Designing a nanobody against a Lactococcus nucleotidyltransferase

This site on a Lactococcus nucleotidyltransferase mixes oily and charged chemistry. Aromatic and aliphatic side chains lie among carboxylates, amides and basic groups, so a binder has to cover the greasy parts without leaving polar groups buried and unpaired.

Target sequence: MTVLTIDEIKEKVKPIAQKYNIPKVYLFGSYARNKPTENSDIDLVIDSSNILDYDILFDIKEELEEELKHHVDIIEFEVLKNNNTAKRKDFNFNVTKEMMGIL

Starting nanobody: DVQLVESGGGLVQAGGSLGLSCAASGTDIDELHFGWYRQAPGKQREMVATSKAFRSIAYADSAKGRFTISRDNAKNTVYLQMNSLKPEDTAVYYCNYYLVYSIGGPIRYWGQGTQVTVSS

All structures and outcomes here are computed predictions, and experiments could show different effects on binding. Numbering runs sequentially along each chain and follows no antibody scheme. Each trial makes a substitution in the working design, the best so far, and is compared with it.

Trial 1 is R108G in CDR3, where the arginine forms a salt bridge with target D55 and packs against target F58. The modelled interaction gets weaker. Glycine makes no lasting contact, and the loss of both charge pairing and packing is the likely cause.

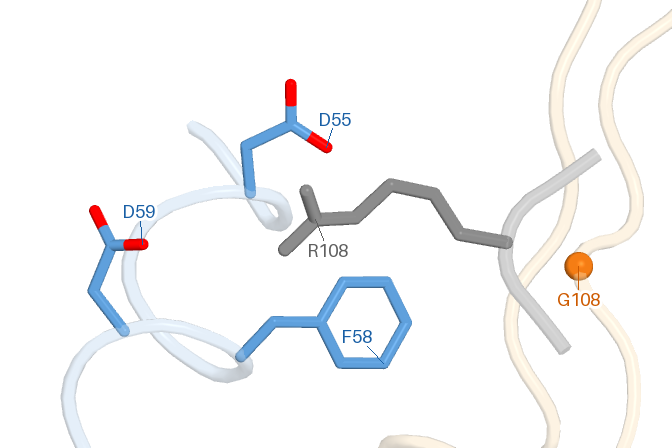
R108G near target D55, F58 and D59, with the old side chain gray, the new one orange and target residues blue. Here and below, any dashes link polar atoms that lie close in one sampled model; the text counts only contacts that most of the models share.

Trial 2, S56N, replaces a CDR2 serine that only grazes target E78. Predicted binding is about the same. Asparagine also just brushes E78, suggesting that this position is peripheral.

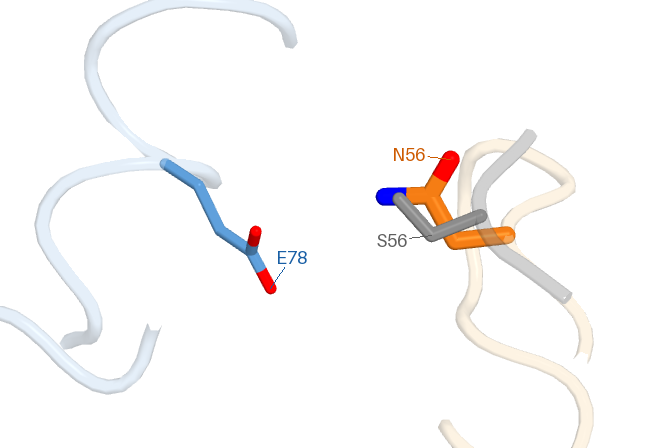
S56N beside target E78.

Trial 3 puts I103P in CDR3, where the isoleucine has no stable target contact. The modelled interaction hardly changes. Proline lightly touches target D73, while binder R55 gains packing on target E78 and binder K52 loses its salt bridge there, shifts that may offset each other.

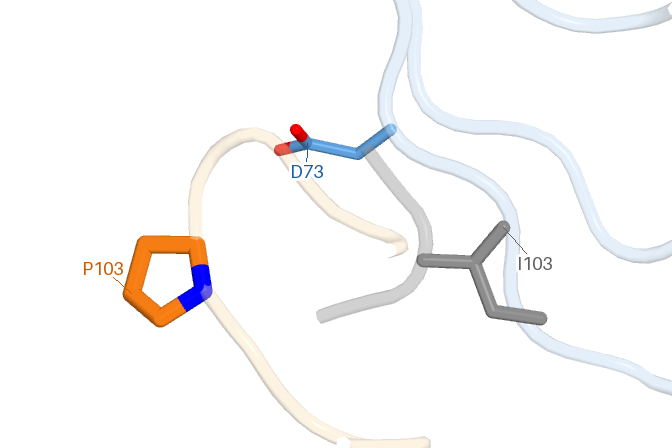
I103P near target D73, with the old binder laid onto the new pose.

Trial 4, R108H, returns to the arginine that engages target D55 and F58. This is expected to hurt. Histidine hydrogen-bonds to D55 and still packs on F58, but the salt bridge is gone. Since glycine also falls short, a long, positively charged side chain seems to suit this spot.

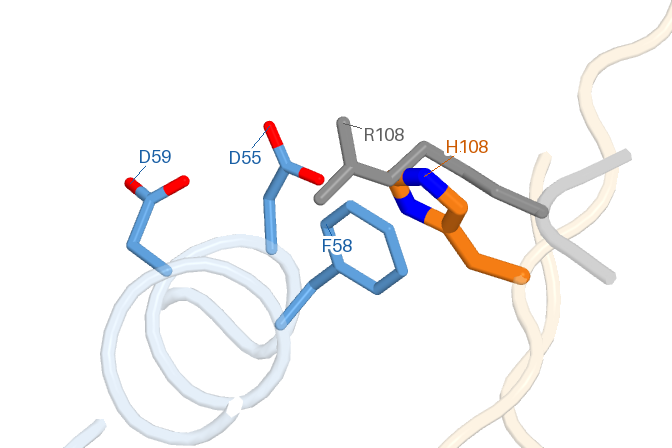
R108H with target D55, F58 and D59.

Trial 5 is V100M, at a CDR3 valine resting on target V79. No real change in binding is predicted. Methionine packs on target E76 instead, apparently an even trade for a flexible side chain.

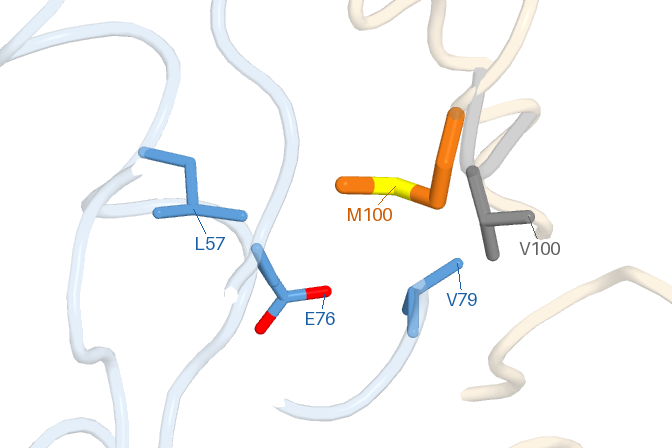
V100M among target L57, E76 and V79.

In trial 6, I107P replaces a CDR3 isoleucine in slight contact with target F58. The modelled interaction gets stronger, and I107P enters the working design. Proline touches F58 just as lightly, and binder G104 loses a backbone hydrogen bond to target K61, so the contacts do not explain the gain.

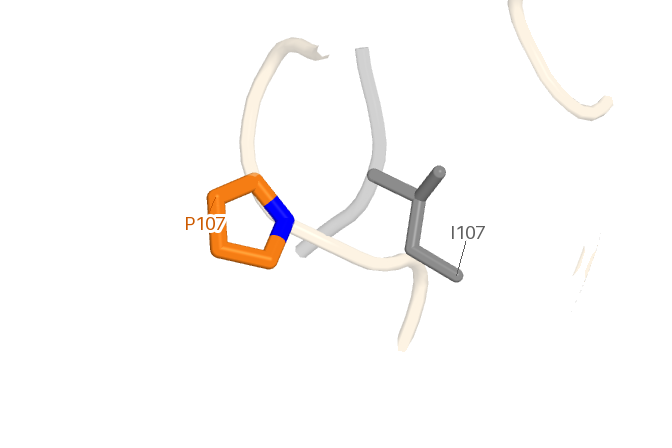
I107P, with no target residue close enough to draw.

Trial 7 is Y101F in CDR3. The tyrosine packs on target V79, N83, R88, F91 and N92 and hydrogen-bonds to N83 and N92. Removing its hydroxyl is expected to hurt. Phenylalanine loses these contacts and merely skims target I75, while binder E31 lets go of target K87 and R88. The hydroxyl probably holds the ring in this partly polar pocket.

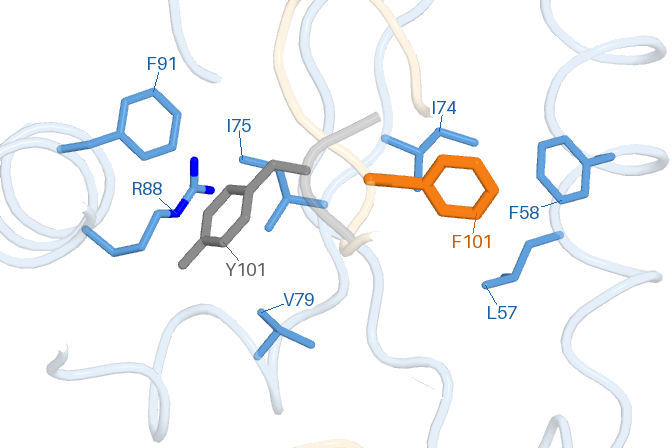
Y101F with target residues including I75, V79, R88 and F91.

Trial 8, L32V, shortens a CDR1 leucine that has no persistent contact with the target. The substitution is expected to help and is carried forward. Valine makes no such contact either, so any benefit is presumably indirect, perhaps through the shape of the loop.

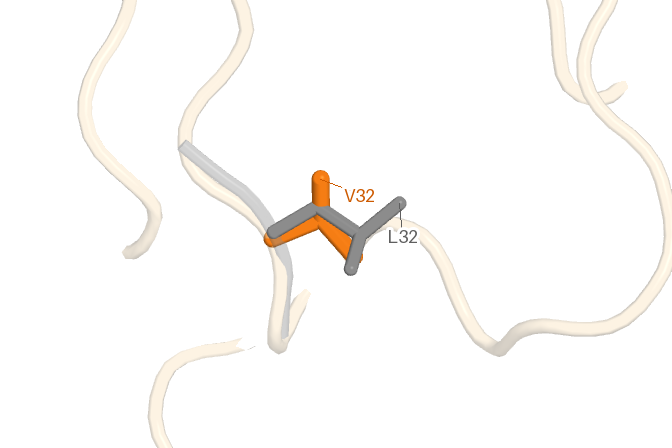
L32V, with no target residue near enough to be shown.

Trial 9 tests D28E, at a CDR1 aspartate that forms a salt bridge with target K87. The modelled interaction stays about level. Glutamate keeps the bridge and binder D30 also pairs with K87, so extra charge pairing here seems to add little.

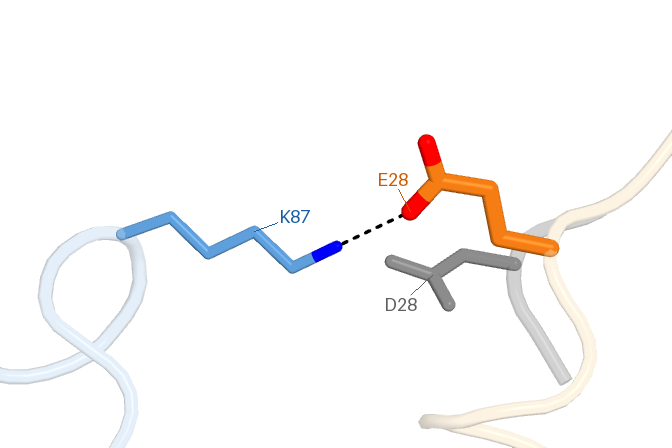
D28E beside target K87.

Trial 10 is F54Y in CDR2, where the phenylalanine lies against target V79, N82 and N83. The modelled interaction strengthens, and the working design takes the tyrosine. The ring now packs on target E78, V79 and N82. A polar-tipped ring may suit this border of oily and polar residues, although no new hydrogen bond appears.

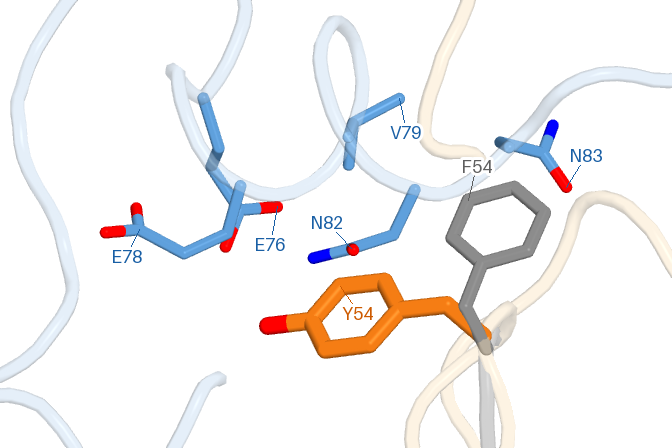
F54Y with target E76, E78, V79, N82 and N83.

Trial 11, G104A, alters a CDR3 glycine whose backbone now hydrogen-bonds to target D73. Predicted binding is essentially unchanged. Alanine only brushes target H71 and D73, while binder N96 gains packing and a hydrogen bond with target Y54, which may make up for the lost bond.

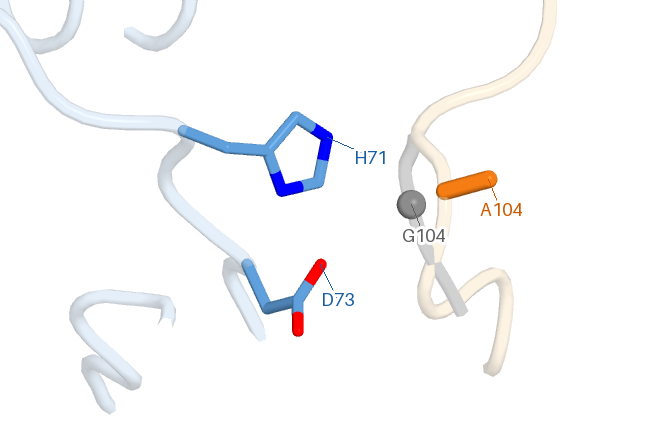
G104A near target H71 and D73.

Trial 12 is P107A, at the proline that grazes target F58. It is expected neither to help nor to hurt, and proline stays. Alanine packs on target K61. Because it does about as well, the earlier gain may owe more to removing isoleucine's bulk than to proline's rigidity.

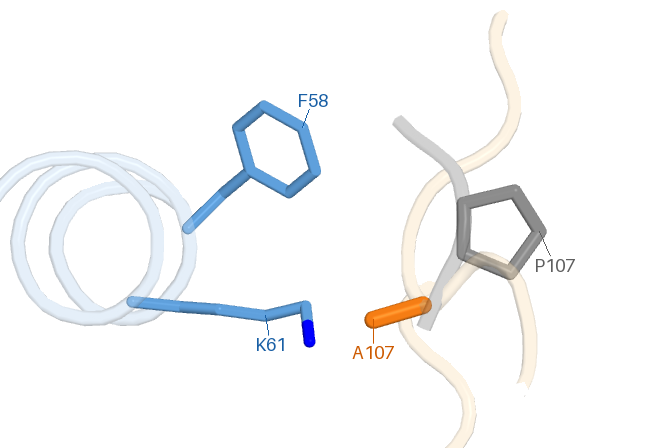
P107A near target F58 and K61, with the old binder superimposed on the new pose.

Trial 13 makes H33K in CDR1. The histidine packs on target Y54 and E76 and hydrogen-bonds to E76. The modelled interaction gets much weaker. Lysine still touches target Y54 and forms salt bridges with target E76 and E78, but binder G35 and K52 lose hydrogen bonds to target Y54 and I51, respectively. The compact ring probably provides a fit that added charge cannot replace.

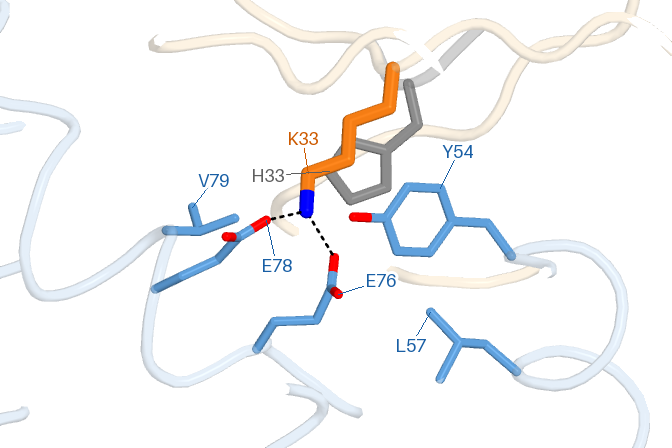
H33K with target Y54, L57, E76, E78 and V79.

Trial 14, Y54L, replaces the binder tyrosine lying on target E78, V79 and N82. Predicted binding weakens. Leucine packs on target N82 and N83 but leaves E78 and V79. Both aromatic residues tried here reach V79, suggesting that a broad ring covers this helix better.

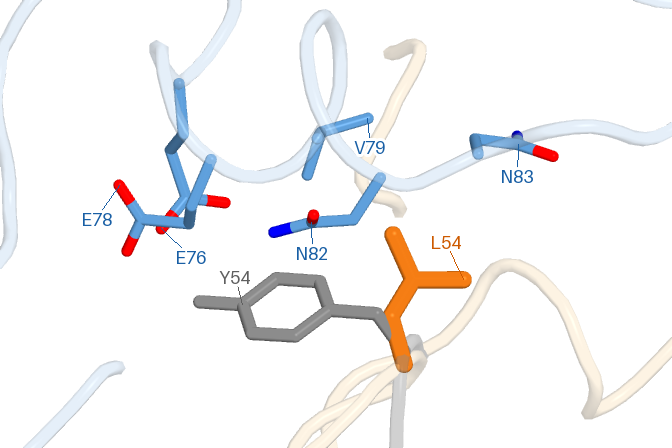
Y54L with target E76, E78, V79, N82 and N83.

Trial 15 is Y101T, at the tyrosine that fills the pocket of target V79, N83, R88, F91 and N92. This is expected to hurt badly. Threonine retains only target R88, through packing and a backbone hydrogen bond. Its hydroxyl is presumably on too short a side chain to reach N92. Together with Y101F, this suggests that the pocket needs both ring and hydroxyl.

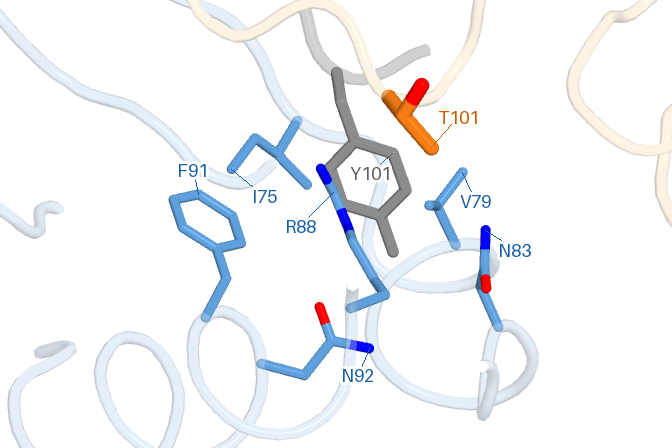
Y101T among target I75, V79, N83, R88, F91 and N92.

In trial 16, F34A trims a CDR1 phenylalanine in marginal contact with target Y54. The modelled interaction gets stronger, and F34A joins the working design. Alanine's own contact is equally slight, but binder N96 gains packing and a hydrogen bond with target Y54, and binder I103 settles on target D73. The same shifts accompany P107A without benefit, so they do not fully explain the result.

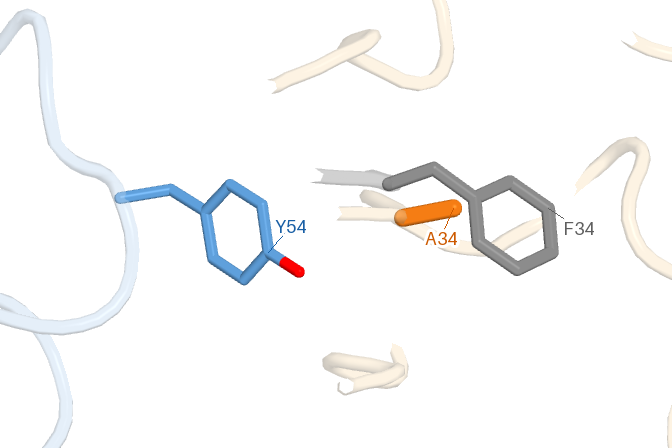
F34A near target Y54.

Trial 17, E31G, removes a CDR1 glutamate that forms salt bridges with target K87 and R88 and packs on R88. The modelled interaction holds roughly steady. Glycine scarcely meets R88, and binder Y101 gains a hydrogen bond to target N83. The bridges may be worth little because water competes for these charges.

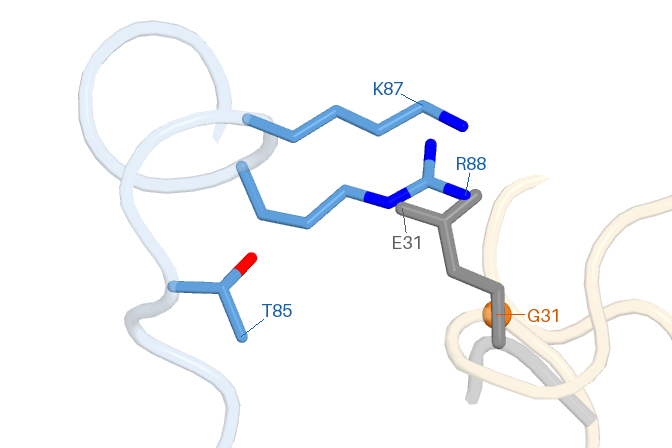
E31G near target T85, K87 and R88.

Trial 18 is N96M in CDR3. The asparagine packs on target Y54 and hydrogen-bonds to it through both backbone and side chain. The substitution is expected to hurt. Methionine keeps only the packing, and binder G35 also loses its bond to that tyrosine. A small polar side chain likely supports this hydrogen-bond network better than a longer oily one.

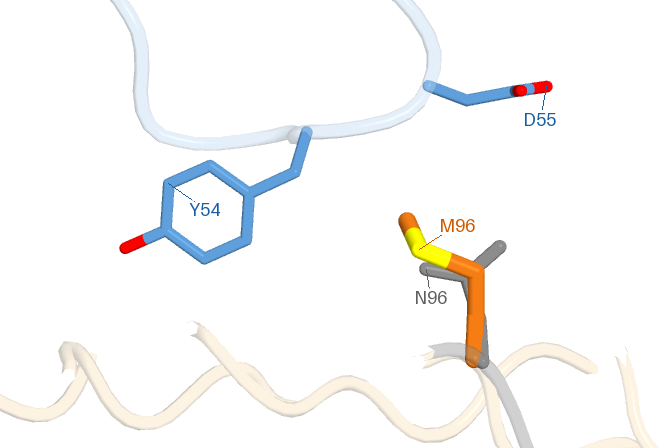
N96M with target Y54 and D55.

Trial 19, V100W, enlarges the valine that rests on target V79. The modelled interaction becomes far weaker. Tryptophan packs on target I75, V79, N83, R88 and N92, while binder Y101 loses its packing on V79 and its hydrogen bond to the N83 backbone. The rigid indole appears to compete for the tyrosine's pocket, which the slimmer methionine avoids.

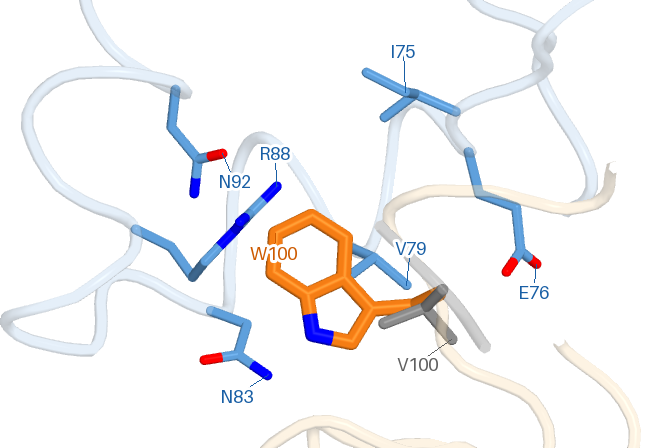
V100W among target I75, E76, V79, N83, R88 and N92.

The best design overall carries L32V, F34A, F54Y and I107P. It is predicted to bind much more strongly than the start, and its modelled interface is confident.

Final sequence: DVQLVESGGGLVQAGGSLGLSCAASGTDIDEVHAGWYRQAPGKQREMVATSKAYRSIAYADSAKGRFTISRDNAKNTVYLQMNSLKPEDTAVYYCNYYLVYSIGGPPRYWGQGTQVTVSS

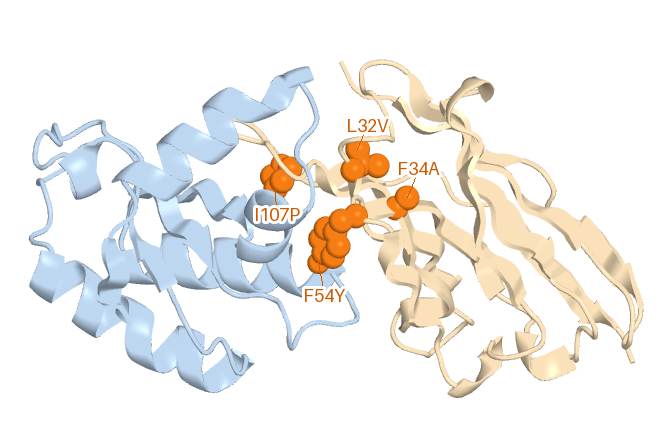
The final complex, with the target pale blue, the binder pale orange and side chains that differ from the start as orange spheres.

The predictions favor a binder that places a tyrosine at position 101, with its ring in the pocket around target V79, R88 and F91 and its hydroxyl toward target N92. Position 100 should leave it room, as valine and methionine do. Around target Y54, they favor histidine at binder 33, which also bonds to target E76, and asparagine at binder 96. Binder 54 does best with an aromatic ring, preferably tyrosine, over target E78, V79 and N82, and binder 108 with arginine against target D55 and F58.

Smaller side chains are favored at binder 32, 34 and 107, for reasons the contacts leave unclear, while the salt bridges to target K87 and R88 appear to matter little. The models argue against tryptophan at 100, lysine at 33, and stripping the ring, hydroxyl, amide or charge from the main contact residues. Extra contacts are a poor bargain here when they disturb the Y101 pocket or the hydrogen bonds around target Y54.